# Shaping a minibinder against hydroxypyruvate isomerase

A methionine, its flexible nonpolar side chain projecting from a helix, marks this site on hydroxypyruvate isomerase from Rhodobacterales. Beside it lies an alanine-rich surface edged with charged residues.

Target sequence: MRIAANITFLDFGVPLAGRARLAHEAGFDGVECLFPYALSTGEMSRALDEMPLALINTPVDDWEDGARGRAAVPGEMATFAAEMQRALDYAKALGVPRIHVMAGKASGARARDRFEANLRAACLAAPEVTMLIEPINSHDAPGYYLNDFDLAADIVERIGLPNLKLQFDTWHARRIHGDPLAVWQRHARLVGHVQISGFENRGAPRPDTAEEAAFYEAVTASGYEGWLSAEYHDRGEGFGWLSELRDRLGRVTMAEA

Starting minibinder, 63 residues: MGEIIMAREDDFTFIYNEDKERLEARDKDGNLIAYVPISYKDLWHMGSVTLTDKDGNEYSADL

Co-folded model of the target and the binder:
Amino acid sequence: MRIAANITFLDFGVPLAGRARLAHEAGFDGVECLFPYALSTGEMSRALDEMPLALINTPVDDWEDGARGRAAVPGEMATFAAEMQRALDYAKALGVPRIHVMAGKASGARARDRFEANLRAACLAAPEVTMLIEPINSHDAPGYYLNDFDLAADIVERIGLPNLKLQFDTWHARRIHGDPLAVWQRHARLVGHVQISGFENRGAPRPDTAEEAAFYEAVTASGYEGWLSAEYHDRGEGFGWLSELRDRLGRVTMAEA
Amino acid sequence: MGEIIMAREDDFTFIYNEDKERLEARDKDGNLIAYVPISYKDLWHMGSVTLTDKDGNEYSADL
Repeated sequence: MRIAANITFLDFGVPLAGRARLAHEAGFDGVECLFPYALSTGEMSRALDEMPLALINTPVDDWEDGARGRAAVPGEMATFAAEMQRALDYAKALGVPRIHVMAGKASGARARDRFEANLRAACLAAPEVTMLIEPINSHDAPGYYLNDFDLAADIVERIGLPNLKLQFDTWHARRIHGDPLAVWQRHARLVGHVQISGFENRGAPRPDTAEEAAFYEAVTASGYEGWLSAEYHDRGEGFGWLSELRDRLGRVTMAEA
Repeated sequence: MGEIIMAREDDFTFIYNEDKERLEARDKDGNLIAYVPISYKDLWHMGSVTLTDKDGNEYSADL
């Protein structure tokens, strides 16, 4: 497993163009950037300097108006298609293998119909890209359509396309369901990308704690080979957790069946 | 696979038929009332659709 920095939130005290270099110097294997669109693909390519860009989100230009994507929002299909094409063009230019498709604020059967239609269309348009959907807790995103890991898993399974997967954020698993390990054990086979933070406060990961250590052991034992991407605001904690996590991942052997 | 719900309206449903490569309007009993040949890729870029049956009745939805 490789460890990424989410440079949308881990800003290293510099503008976006400087963050990937500092993430590399801190010991991260790559980065994720949710909304890189303020930089051209040429600018981002230079900023990355061969650091992998593991994931981007679909653009949400109306974020400040309260929008959280529109893939599940009825009446927005053509707008979503344009947003997805913008993400696909950016991802193709930079070799980004994963796109988080943001569902938006919506509810009910019409929202589900729209979400499934848009996800199917996106997956068919770019079979080489992994499309990810992320459950987001209702305290952080009031009204967000996709607020339940069991709902998200049902959608992934119902669509059944090989390039549609879950994005597993341990903070949202904690806030929605209580126990990230139990949620992992239910849905691990559907997961295409993992985001990590401290379980109690969304600070730096604490792999030295029994609960977080058990989670990382379970992720390794499941055969997950993807990213562990750190998504949190730095509170002056530093990155000492990074070497601790690598040591624990290196100590875990494949579990006997 | 084969059928994708594109819109649910009070009196009809738009369904994309993947096998036939067309958008269909179906009544509440599931009977075909109108269709248009279109690829799913092209349909995805449309903001709204209107189908007309043989009697001239129109069926419209925002996608």

Every structure and binding effect described here is computed, not measured.

From the binder's helix, W44 rests against target M77, F80, A81, M84, A121 and A122 and hydrogen-bonds to N118, with binder Y40 and H45 alongside. The binder's first strand contributes I4, I5, M6 and R8, and its last residue, L63, reaches target M77 and R114. This starting design is the current lead until another outranks it. All substitutions are in the binder.

## 1. R8K and Y40I

Q: Do R8K and Y40I together strengthen, weaken or preserve binding?

A: They weaken it greatly, by this prediction. In the current lead, R8 forms a salt bridge with target D113, while Y40 lies against target R120 and A121 and hydrogen-bonds to the backbone of A117. Lysine keeps the charge with a different geometry, and isoleucine has no hydroxyl. No reliable binding arrangement emerges, and either substitution could be responsible.

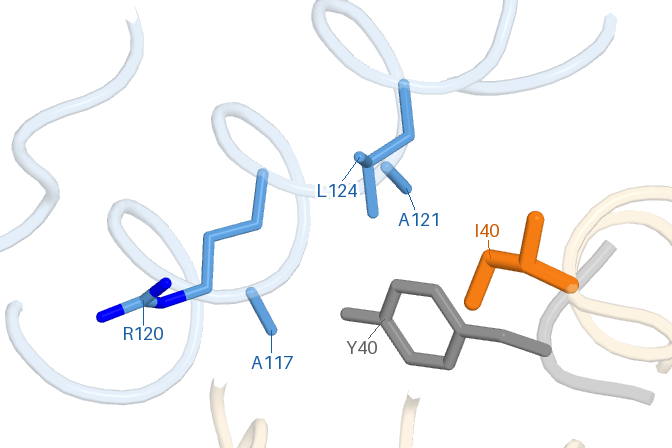
Y40I beside target A117, R120, A121 and L124, with the old side chain gray, the new one orange and target residues blue. The close-ups each come from a single predicted structure, whose polar contacts are dashed; the description keeps to bonds found in a majority of the models.

## 2. L63I

Q: Is L63I harmful or helpful to the complex?

A: Very harmful, as modelled. L63 sits against target M77, and its backbone hydrogen-bonds to target R114. Isoleucine is similarly nonpolar but branches closer to the backbone, which might disturb both contacts. The design's placement is too uncertain to confirm this.

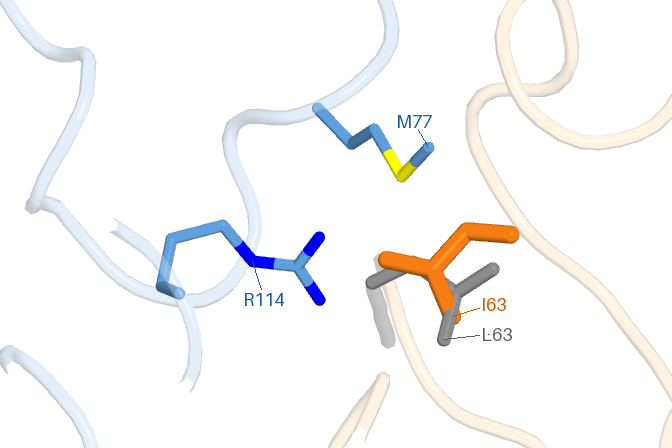
L63I with target M77 and R114.

## 3. Y40E and G47W

Q: Is the design with Y40E and G47W worth synthesizing for tighter binding?

A: No, it is predicted to bind far worse. Glutamate puts a charge where the Y40 ring covers target A121. Tryptophan adds bulk to a loop where G47 only grazes target A78. Either could upset the fit, but the model offers no dependable complex to inspect.

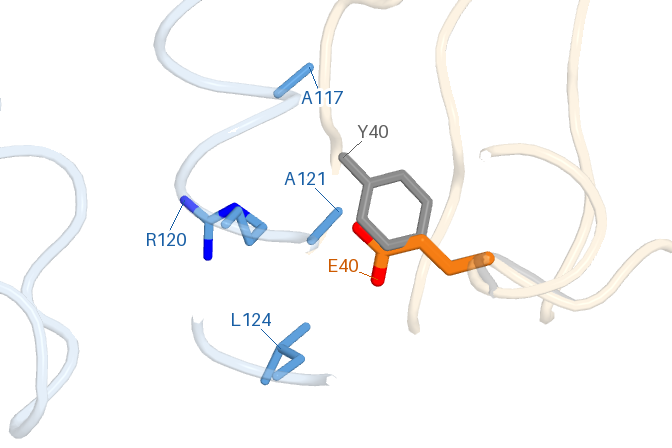
Y40E, overlaid on the current lead's pose, near target A117, R120, A121 and L124.

## 4. D62G

Q: Is binding preserved with D62G?

A: No, predicted binding is reduced. D62, on the binder's sixth strand, only brushes target G75 and R114, so its contacts do little to explain why docking becomes uncertain. Glycine may loosen the strand leading into binder L63.

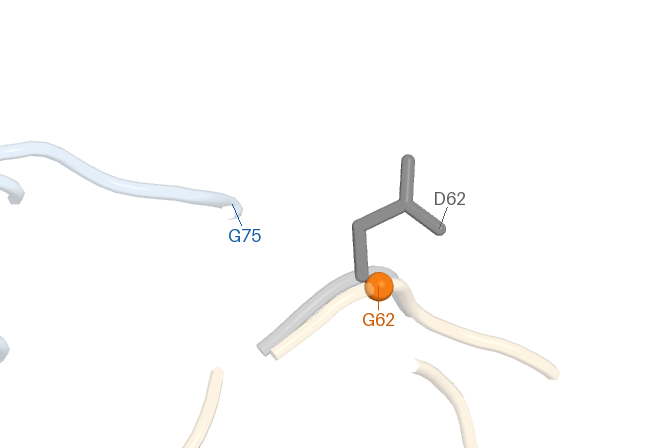
D62G near target G75.

## 5. I5L

Q: What is the best estimate of how I5L affects binding?

A: Much weaker binding is predicted. I5 lies against target D113 from the first strand, and with leucine the binder has no convincing placement. Side chains that branch at the beta carbon, as isoleucine does, generally suit strands, so leucine may support this one less well.

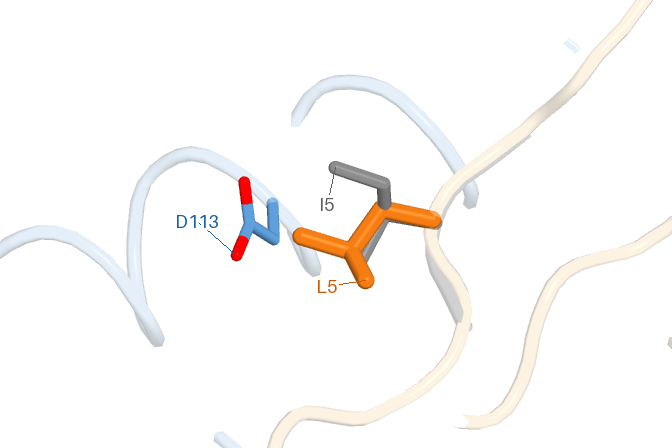
I5L next to target D113.

## 6. M1Y, R8N and W44L

Q: Do M1Y, R8N and W44L help or harm the complex?

A: They harm it severely in the prediction. M1 has no lasting target contact, but asparagine cannot replace R8's salt bridge to target D113. Leucine lacks both W44's broad ring and its hydrogen-bond donor for target N118. The resulting arrangement is unreliable, and the effects cannot be separated.

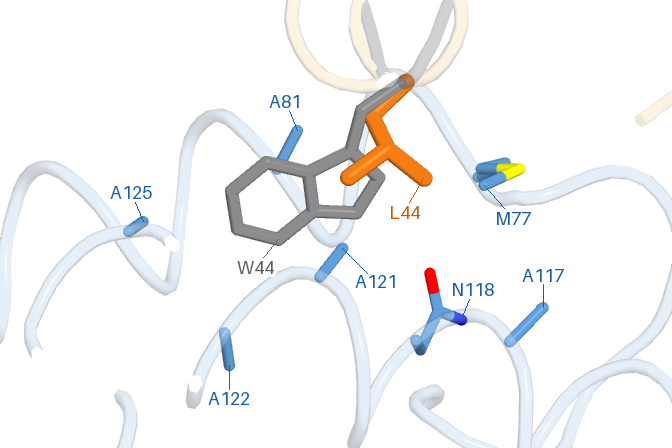
W44L, overlaid on the current lead's pose, among target residues including M77, A81, N118 and A121.

## 7. R8K and W44L

Q: Is the pairing of R8K and W44L worth making for tighter binding?

A: No, it is expected to bind far worse. Position 8 stays positive near target D113, yet the binder still finds no clear seat. Leucine plausibly underfills the space W44 occupies between target M77 and A121, although R8K, also present in design 1, may contribute.

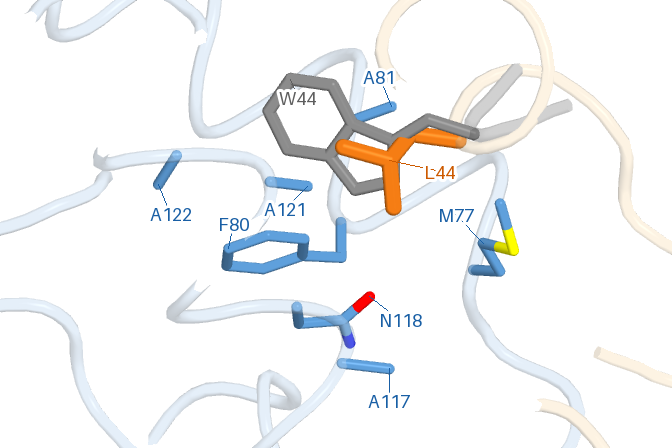
W44L with target residues including M77, F80, N118 and A122.

## 8. I5L, D62G and L63F

Q: Is binding preserved when I5L, D62G and L63F are combined?

A: No, computed binding falls sharply. I5L and D62G are each unfavorable alone, and a larger ring at position 63, where leucine meets target M77, does not rescue them. The complex is poorly defined, and phenylalanine's own effect is unknown.

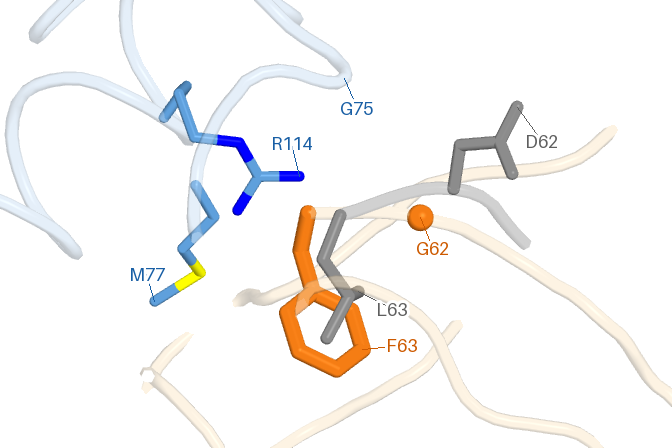
L63F and D62G, overlaid on the current lead's pose, with target G75, M77 and R114.

## 9. W44F and L63F

Q: Do W44F and L63F strengthen, weaken or preserve binding?

A: They weaken it, by this prediction. Both original residues press against target M77. Phenylalanine keeps position 44 aromatic, but it is smaller and cannot hydrogen-bond to target N118, while at position 63 it adds bulk. The new contacts are too uncertain to show which matters more.

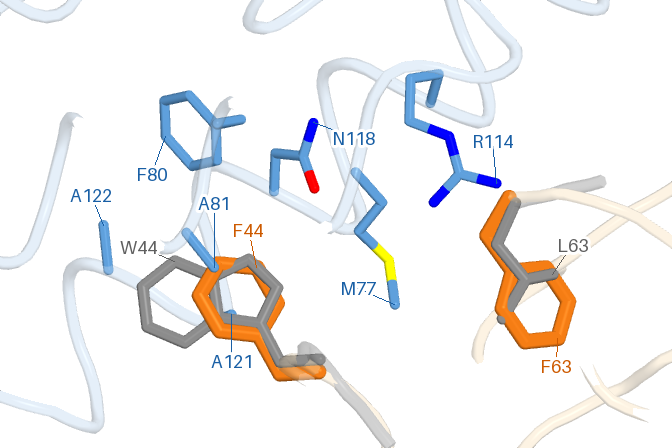
W44F and L63F among target residues including M77, F80, R114 and N118.

## 10. Y40M and H45L

Q: Are Y40M and H45L harmful or helpful to the complex?

A: Harmful, as modelled. M40 keeps the contact with target A121 but gives up tyrosine's contact with R120 and hydrogen bond to A117. H45 rests on target A81, whereas L45 only skims A78 and A81. The contacts alone do not establish which change carries the cost.

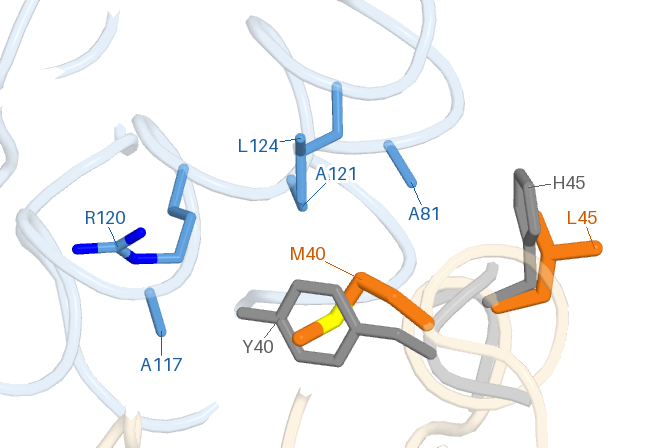
Y40M and H45L facing target A81, A117, R120, A121 and L124.

## 11. R8H, W44I and G47N

Q: Is a design with R8H, W44I and G47N worth synthesizing?

A: No, it is predicted to bind worse. Histidine, usually neutral, is a poorer partner than arginine for target D113. Isoleucine lacks tryptophan's reach across the nonpolar patch, and asparagine restricts the binder loop near target A78. Without a trustworthy placement, these remain possible causes.

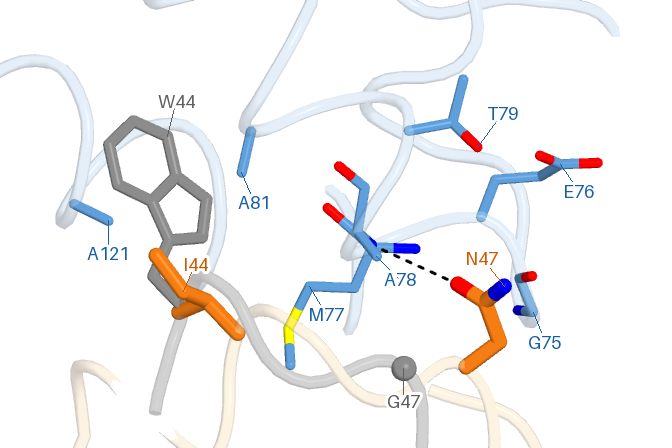
W44I and G47N near target residues including M77, A78, A81 and A121.

## 12. M1N, I5V and S48T

Q: Is binding preserved with M1N, I5V and S48T?

A: Preserved and improved, in the prediction. V5 keeps the contact with target D113 and, unlike leucine, retains the beta branching that may suit this strand. Positions 1 and 48 have no persistent target contact before or after, and binder R8 loses its close packing against D113 while keeping the salt bridge. These contacts do not explain the gain. All three substitutions carry forward in the current lead.

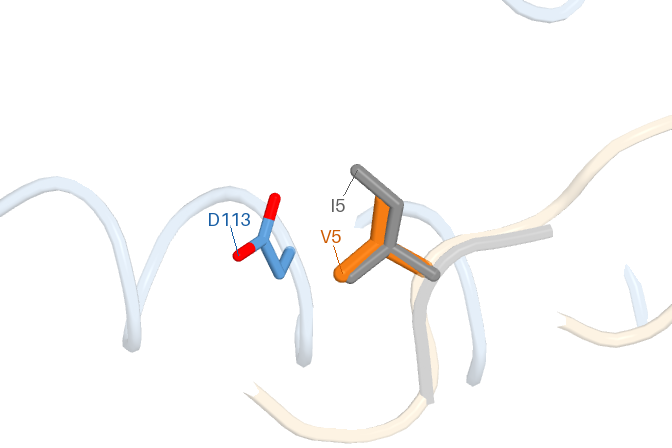
I5V next to target D113.

## 13. Y40L and H45K

Q: Do Y40L and H45K strengthen, weaken or preserve binding?

A: They strengthen it, by this computed estimate, and both join the current lead. L40 rests on target A121 without tyrosine's contacts to A117 and R120. K45 gives up histidine's contact with target A81 and just brushes A78.

Design 10 loses much the same contacts and fares worse, so those losses cannot explain both results. Leucine may fit better than methionine at position 40, or lysine may suit an exposed position 45 better than leucine.

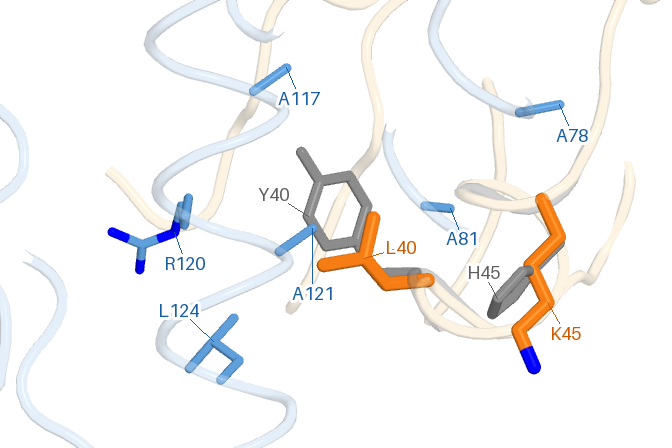
Y40L and H45K facing target residues including A78, A81, R120 and A121.

## 14. E18L

Q: Is E18L harmful or helpful to the complex?

A: Helpful, as modelled. In the current lead, loop residue E18 lies against target R120 and forms a salt bridge with it. L18 makes only slight contact with target L124, but the backbone of binder E3 gains a hydrogen bond to R120. Removing the glutamate may free the arginine for this new partner. E18L carries forward.

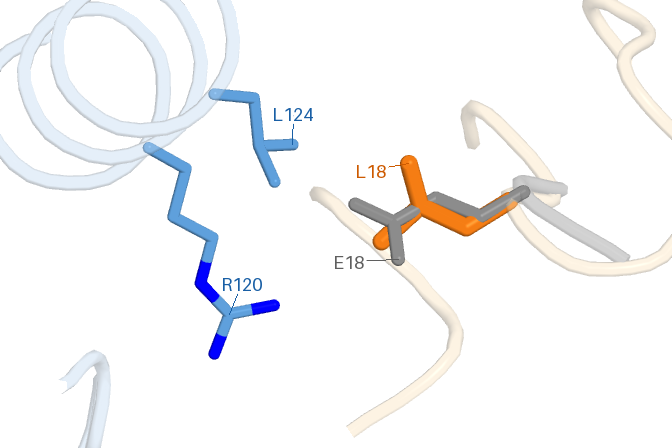
E18L beside target R120 and L124.

## 15. L18F, M46F and G47S

Q: Is a design with L18F, M46F and G47S worth making for tighter binding?

A: No, it is predicted to bind far worse, and the current lead stands. F18 makes fuller contact than leucine, lying against target R120 and L124. Loop positions 46 and 47 still only graze the target around A78. However, binder E3 loses its hydrogen bond to target R120, and binder L63 loses its backbone bond to target G75. These losses may outweigh the added packing, though no single substitution can be blamed.

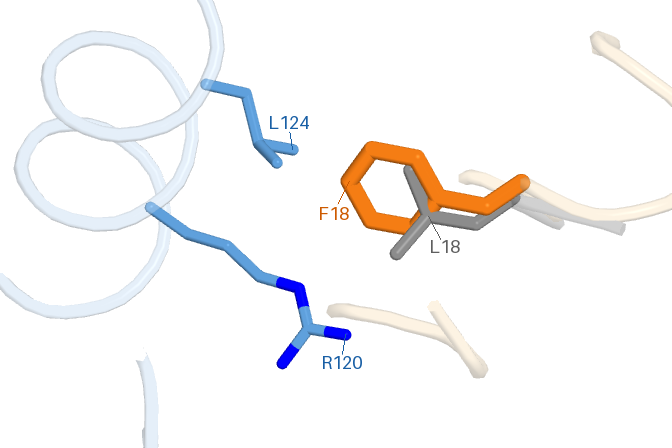
L18F beside target R120 and L124.

## What the target wants from a binder

Design 14 is the best overall, with predicted binding far better than the start. It carries M1N, I5V, E18L, Y40L, H45K and S48T.

Final sequence: NGEIVMAREDDFTFIYNLDKERLEARDKDGNLIAYVPISLKDLWKMGTVTLTDKDGNEYSADL

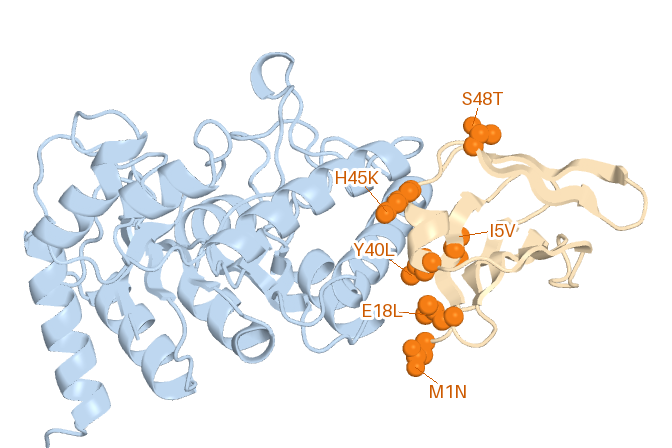
The final complex, with the target pale blue, the binder pale orange and side chains that differ from the start as orange spheres.

The predictions favor tryptophan at binder position 44, spanning the target's nonpolar patch between M77 and A121 and hydrogen-bonding to N118. Every design that replaces it fares worse, although each has other substitutions too. The same pattern and caveat apply to binder R8, which pairs with target D113 and, in the final design, makes a backbone hydrogen bond to target R110.

Along the first strand, the favored design keeps nonpolar I4 against target A117 and R120, M6 against target M77, and a beta-branched residue at position 5. Leucine at position 63 also meets M77. Backbone hydrogen bonds link binder E3 to target R120, binder M6 and L63 to target R114, and L63 to target G75 and M77. At the edges, the predictions favor binder L40 over target A121 in combination with K45, and leucine rather than glutamate at position 18.

They argue against leucine at position 5, glycine at 62 and isoleucine at 63, each unfavorable alone. More tentatively, they disfavor extra aromatic bulk in the loops when it comes with the loss of backbone hydrogen bonds.